# Changing a minibinder's side chains against Cgi121

This site on the regulatory protein Cgi121 from Methanocaldococcus jannaschii posed a problem of mixed chemistry. Acidic and basic side chains lay among exposed leucines on its helices, with a glycine-containing loop alongside. A binder had to accommodate both kinds of charge and nonpolar surface within a small area.

The target sequence: MIIRGIRGARINNEIFNLGLKFQILNADVVATKKHVLHAINQAKTKKPIAKSFWMEILVRASGQRQIHEAIKIIGAKDGNVCLICEDEETFRKIYELIGGEIDDSVLEINEDKERLIREIFKIRGFGNVVERVLEKIALIELKKE

The starting minibinder, 79 residues long: GKKLIKLIKKIIKKIAKILIKKGKREGLDEEDIVDARVAIRKELRKNPDFDLDEDQEDEIVDFIIFIVREILKKFGLEI

The two are predicted to dock like this:
């Protein structure tokens, strides 16, 4: 499984029609690689909310139970993205279509990104933002449908 | 209230004991803190006598984790 940050990507809707095994997230709301790894682990181990493993990653990473809300919160946009692929071949195919520069630093936290993450995930208080995002993801199991 | 403070002290003792035991055996990581946060919130919600909203829960969880971290430092298990 390949997880990479990409700076300056352009989202081409065609990527969703190729039958490839991948997910792509808005890196501006990703709270480090730990956030992504935690969502992947939940997609592997918890009762599915979505119909596919790759969509389950999106749902879990968003802290939401509804797919349309998940897309609104963390769905990829032009700019900084986190590309998650089954294998190297899938990664190359998607990367050829979206372009940009591979740069894992887009997954890291800075002041502006922390502010946005706290707003998007509705995190209040002074707790560590990464811990709070991971907690929000873990708490999905306590929400009712 | 005195009843809430007693519950908070009980939770601190319980969570610190669990984390110290695990930390001495195999070390601690950030996932253990996340699991502790979830466990604390579950314990607070088991006591219906306290009509806590989400913001109040967050404050109490943050406080308990702060104290637990200070306890872990004394055992050489800083995280």
């Amino acid at each position: 499984m390949i997880i990479r940050g990409i700076r300056g990507a352009r989202i081409n809707n065609e990527i969703f029609n190729l039958g490839l095994k991948f997910q792509i997230l808005n890196a501006d709301v990703v709270a480090t690689k730990k956030h992504v790894l935690h969502a992947i682990n939940q997609a592997k181990t918890k009762k599915p909310i979505a119909k596919s493993f790759w969509m389950e990653i999106l749902v879990r990473a968003s802290g939401q139970r509804q797919i349309h809300e998940a897309i609104k919160i963390i769905g990829a946009k032009d700019g900084n993205v986190c590309l998650i692929c089954e294998d190297e071949e899938t990664f190359r195919k998607i990367y050829e279509l979206i372009g940009g520069e591979i740069d894992d630093s887009v997954l890291e936290i800075n002041e502006d990104k922390e502010r946005l993450i706290r707003e998007i995930f509705k995190i209040r208080g002074f707790g560590n933002v990464v811990e709070r995002v991971l907690e929000k993801i873990a708490l999905i199991e306590l929400k009712k449908e | 209230g005195k009843k809430l403070i007693k519950l908070i002290k009980k939770i601190i003792k319980k969570i610190a004991k669990i984390l110290i035991k695990k930390g001495k055996r195999e070390g601690l990581d950030e996932e253990d803190i996340v699991d502790a946060r979830v466990a604390i919130r579950k314990e607070l919600r088991k006591n219906p006598d306290f009509d806590l909203d989400e913001d109040q829960e967050d404050e109490i969880v943050d406080f308990i984790i702060f104290i637990v971290r200070e306890i872990l430092k004394k055992f050489g298990l800083e995280i």

All structures and effects on binding described here came from calculation, not experiment. Each candidate was made from the best design so far, called the incumbent, and compared with it.

## V34S, R37E and R41S

The first candidate combined V34S, R37E and R41S in binder helix 2, and its predicted affinity was far lower. Originally, binder V34 lay against target L134, R37 and R41 both formed salt bridges with target E135, and R41 also touched target L139. Afterwards the binder could not be placed reliably. Losing nonpolar contact and both positive partners of E135 was a plausible cause, but the changes could not be judged separately. The starting design remained the incumbent.

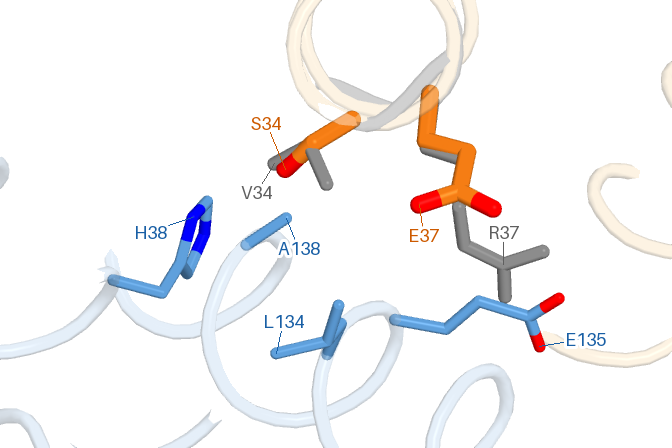
Binder changes R37E and V34S, with old side chains in gray, new ones in orange, and target H38, L134, E135 and A138 in blue. Throughout, dashed lines are the polar contacts of just the one model drawn; the text follows the consensus of the predictions, so the two can differ.

## D58Q

D58Q, in binder helix 3, was predicted to be harmless but brought no gain. The aspartate had rested against target R132 in a salt bridge, whereas the glutamine hydrogen-bonded to target E135. Binder E54 and D62 lost their salt bridges to target K136 and R132, while binder R37 gained one to target E131 and binder E31 settled against target H38. These gains and losses may have cancelled out, and the change was not kept.

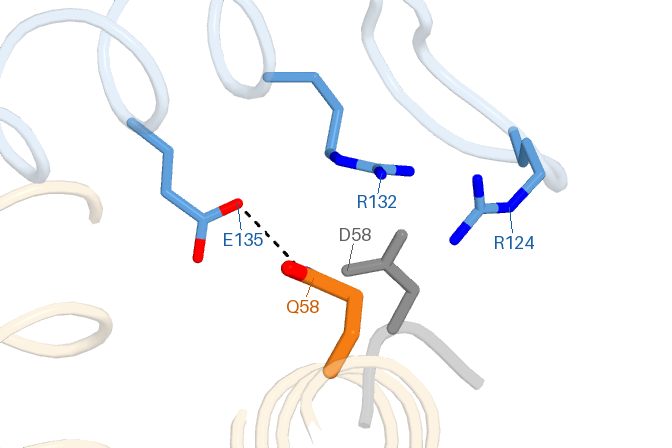
Binder change D58Q beside target R124, R132 and E135.

## R37M

The calculation favored R37M, in binder helix 2. The arginine had paired with target E135, but at the price of holding a positive charge near target R132. Methionine instead lay across target E131, R132 and E135, and binder D58 gained a backbone hydrogen bond with R132. Charged side chains have hydrocarbon stems, and a flexible, neutral residue could probably cover these without the repulsion. This candidate became the incumbent.

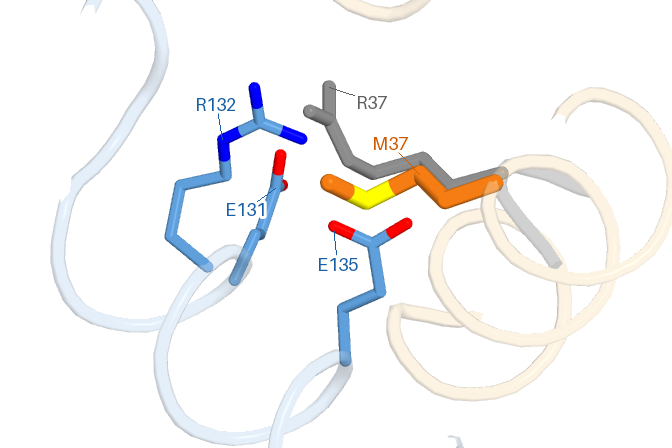
Binder change R37M with target E131, R132 and E135.

## E30F

E30F, also in helix 2, had a positive predicted effect. The binder's glutamate had touched target K34, E131 and L134, forming a salt bridge with the lysine while sitting near the like charge of E131. Phenylalanine rested on K34 and L134. Nonpolar contact and relief from repulsion apparently outweighed the lost ion pair, and F30 was carried forward with M37.

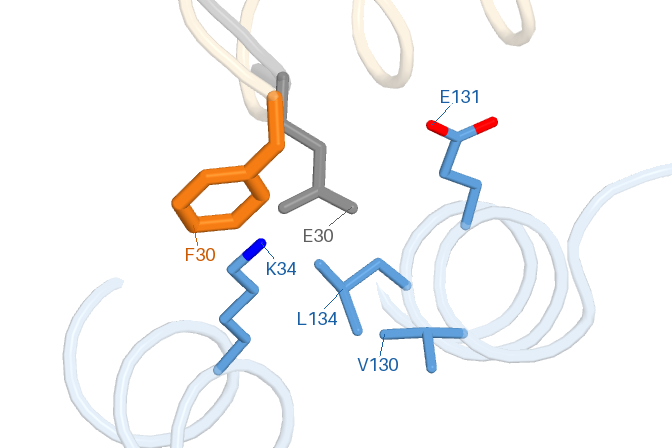
Binder change E30F among target K34, V130, E131 and L134.

## R41H

With R41H in binder helix 2, predicted affinity fell steeply. The arginine had bridged to target E135 and leaned on target L139, despite the nearby positive charge of target R132. The histidine candidate gave no dependable model of the complex. Being shorter and mostly neutral, histidine probably could not replace that salt bridge, and the incumbent stayed.

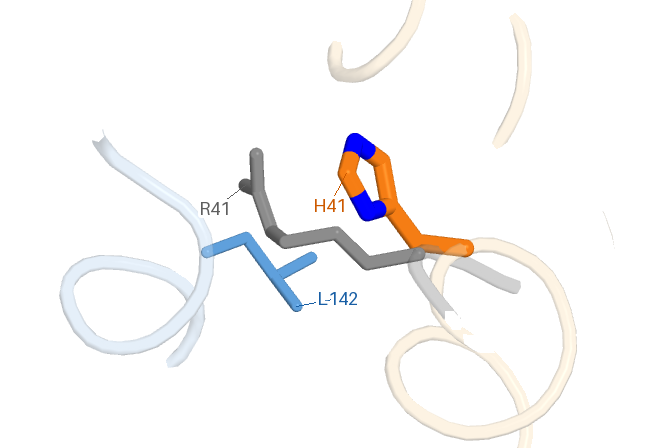
Binder change R41H, drawn with target L142.

## E31L, M37K and D62L

The combination of E31L and M37K in helix 2 with D62L in helix 3 was strongly disfavored by the calculation. In the incumbent, binder E31 hydrogen-bonded to target H38, and M37 covered target E131, R132 and E135. Binder D62 paired with R132 and accepted hydrogen bonds from the backbone of target F126 and G127.

No trustworthy binding arrangement emerged, and the candidate was dropped. Leucine side chains could not make those polar bonds, and lysine restored a positive charge at position 37, so any of the three might have contributed.

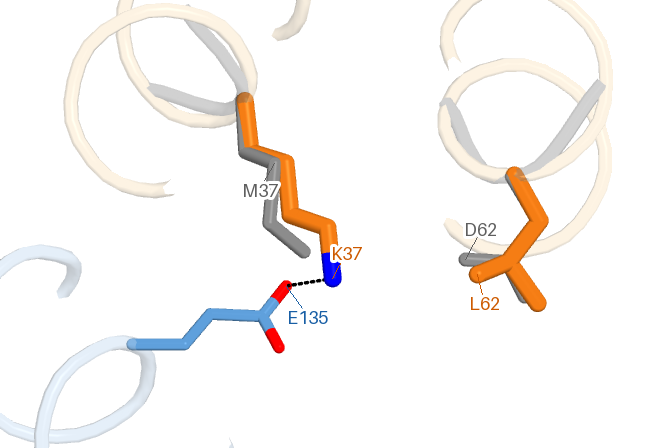
Binder changes D62L and M37K, drawn with target E135.

## F66G

F66G, in binder helix 3, was expected to hurt binding. Neither residue made a consistent contact with the target, although binder D62 no longer nestled against target F126 after the change. Direct contacts at position 66 therefore did not explain the result. Glycine may have loosened the helix or removed support for its neighbours, and F66 was retained.

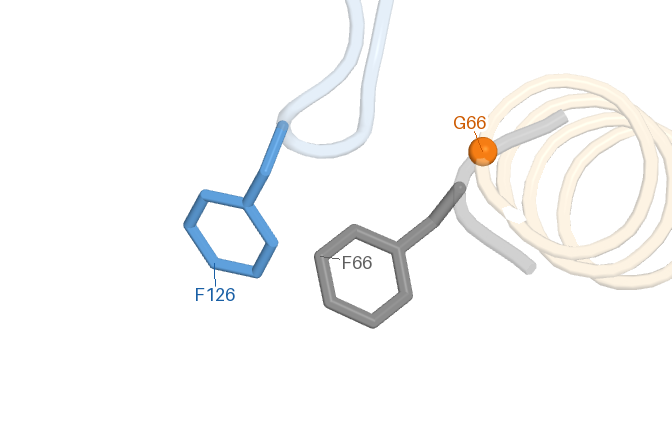
Binder change F66G, drawn with target F126.

## R41Y

R41Y, in helix 2, was predicted to be very harmful. Where the binder's arginine had engaged target E135 and L139, the tyrosine candidate had no reliable placement from which to read contacts. A large side chain with a hydroxyl group seemed no substitute for a flexible, positively charged one. The incumbent was unchanged.

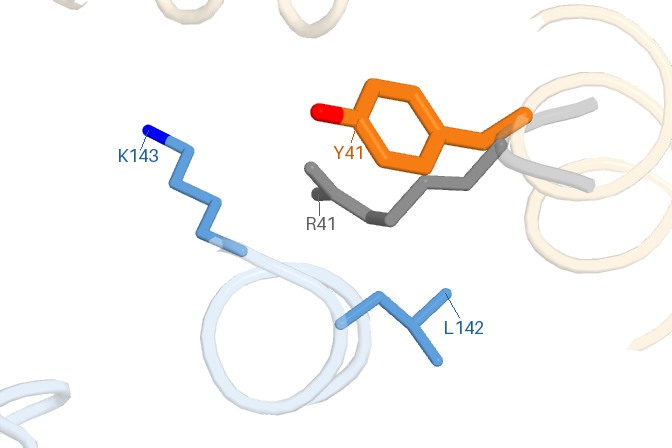
Binder change R41Y with target L142 and K143.

## F30W

F30W, in helix 2, left predicted affinity about the same. The binder's tryptophan kept the contacts with target K34 and L134 and also reached target H38. The extra reach brought no evident benefit, suggesting that phenylalanine already covered the useful surface. F30 stayed.

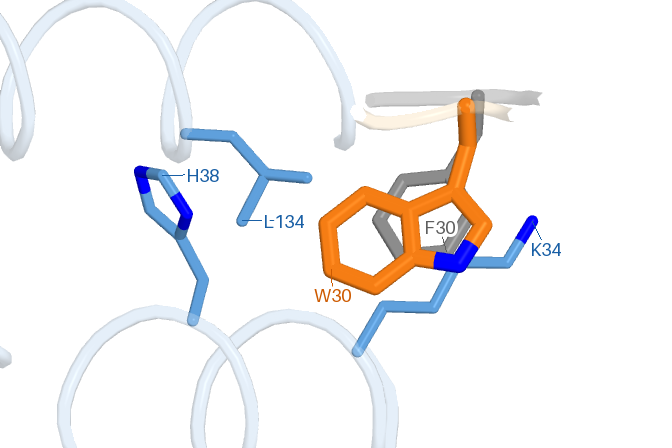
Binder change F30W beside target K34, H38 and L134.

## R41M

The predicted effect of R41M, in helix 2, was strongly negative. The salt bridge to target E135 and the contact with target L139 disappeared, and the binder adopted a different pose with its methionine against target L142. Methionine offers a flexible chain without a charge, so this result again pointed to the ion pair. The substitution favored at binder position 37 did not transfer to 41 and was discarded.

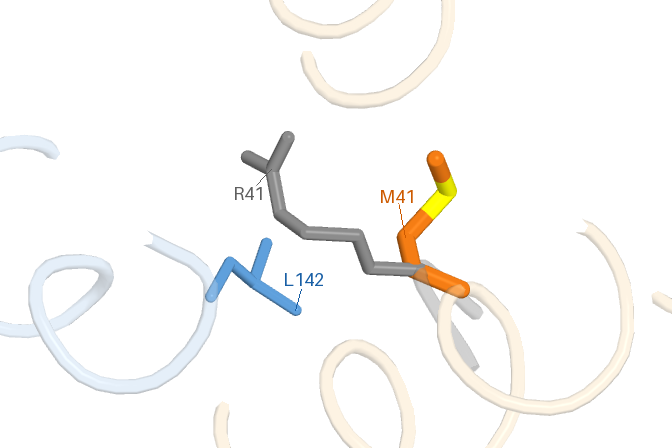
Binder change R41M with target L142.

## D62L

On its own, D62L in helix 3 gave much lower predicted affinity. The binder's aspartate had tied together target R132 and the backbone of target F126 and G127. Leucine, in a rearranged complex, lay against target E135 and K136 and made a backbone hydrogen bond with R132. The two residues have similar branched shapes, which suggested that the carboxylate was what mattered. D62 was kept.

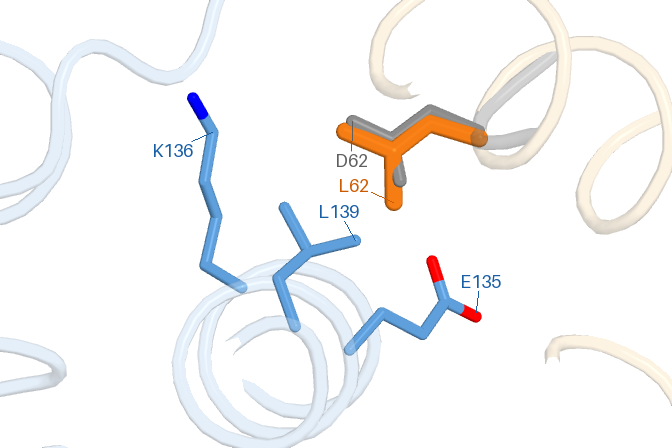
Binder change D62L with target E135, K136 and L139.

## F30I, V61S and D62A

The calculation disfavored a candidate carrying F30I in helix 2 with V61S and D62A in helix 3. Binder I30 kept the contacts with target K34 and L134 and added E131, while S61, like the valine before it, only grazed the target. A62 lost the aspartate's loop hydrogen bonds and salt bridge, and binder D58 lost its packing and backbone hydrogen bond with target R132.

New salt bridges, from binder E57 to target K144 and from D58 to target K136, apparently did not compensate. D62A was a reasonable suspect, although it was not isolated, and none of the changes was adopted.

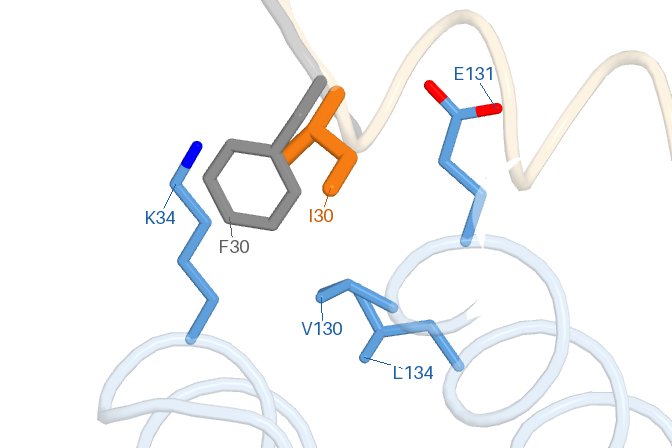
Binder change F30I among target K34, V130, E131 and L134.

## K42T, D55Y and F63M

Together, K42T in helix 2 and D55Y and F63M in helix 3 were predicted to be helpful. Binder K42 had rested on target L142, which threonine scarcely reached. Binder Y55 kept the aspartate's contact with target R124 but gave up the salt bridge, and position 63 only brushed target F126 before and after. An aromatic ring can stack well against arginine, but the contacts did not establish which change was responsible. All three entered the incumbent.

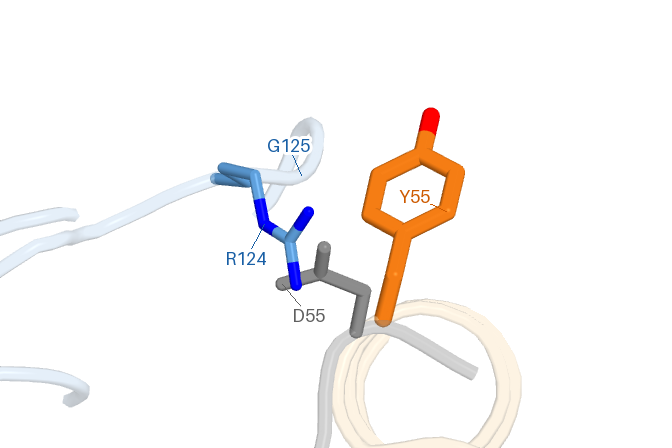
Binder change D55Y beside target R124 and G125.

## F30I, R41H and D62A

Combining F30I and R41H in helix 2 with D62A in helix 3 was expected to hurt severely. In the incumbent, these binder positions respectively engaged target K34 and L134, target E135 and L139, and the target loop and R132. The candidate could not be positioned with confidence and was rejected. That agreed with the earlier result for R41H alone, though the share of each change here was unknown.

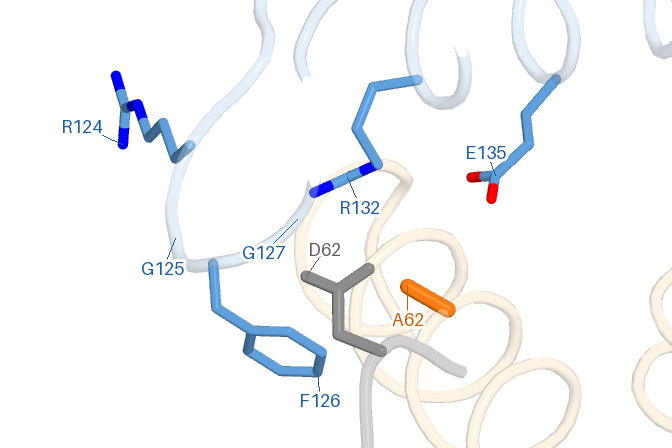
Binder change D62A with target loop residues R124 to G127, plus R132 and E135.

## The resulting design

The best design carried E30F, R37M, K42T, D55Y and F63M. Its predicted affinity was far higher than that of the starting design, and its interface was modelled with confidence.

Its sequence: GKKLIKLIKKIIKKIAKILIKKGKREGLDFEDIVDAMVAIRTELRKNPDFDLDEYQEDEIVDMIIFIVREILKKFGLEI

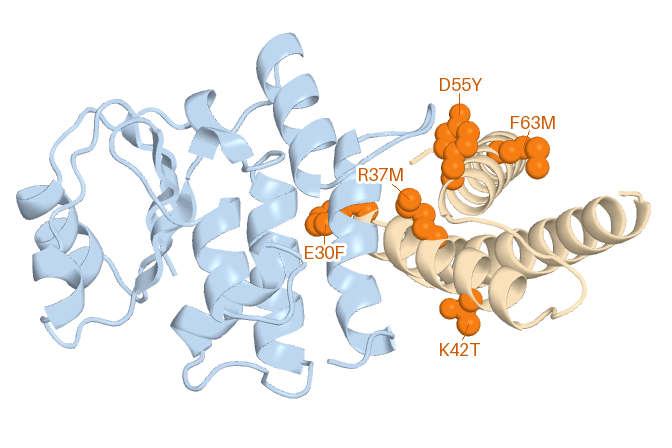
The whole final complex, with the target in pale blue, the binder in pale orange and side chains that differ from the start as orange spheres.

## What Cgi121 wanted from a binder

The predictions favored two charged anchors on the binder: arginine at 41, reaching target E135 and L139, and aspartate at 62, joining target R132 to the backbone of F126 and G127. Every candidate that replaced either was disfavored, usually heavily.

Neutral side chains were preferred at binder positions 30 and 37, where the original charges met both a partner and a like charge. Phenylalanine or tryptophan at 30 suited target K34 and L134, and methionine at 37 suited the stems of target E131, R132 and E135. Binder T42, Y55 and M63 were supported only as a set.

Around these, binder V34 and V38 covered target leucines, while E31, E54 and R69 supplied polar contacts, though none was changed alone. Binder position 58 accepted either aspartate or glutamine. The predictions argued against trading the anchors for nonpolar or aromatic residues, and against glycine at binder position 66, even though that position made no steady contact with the target.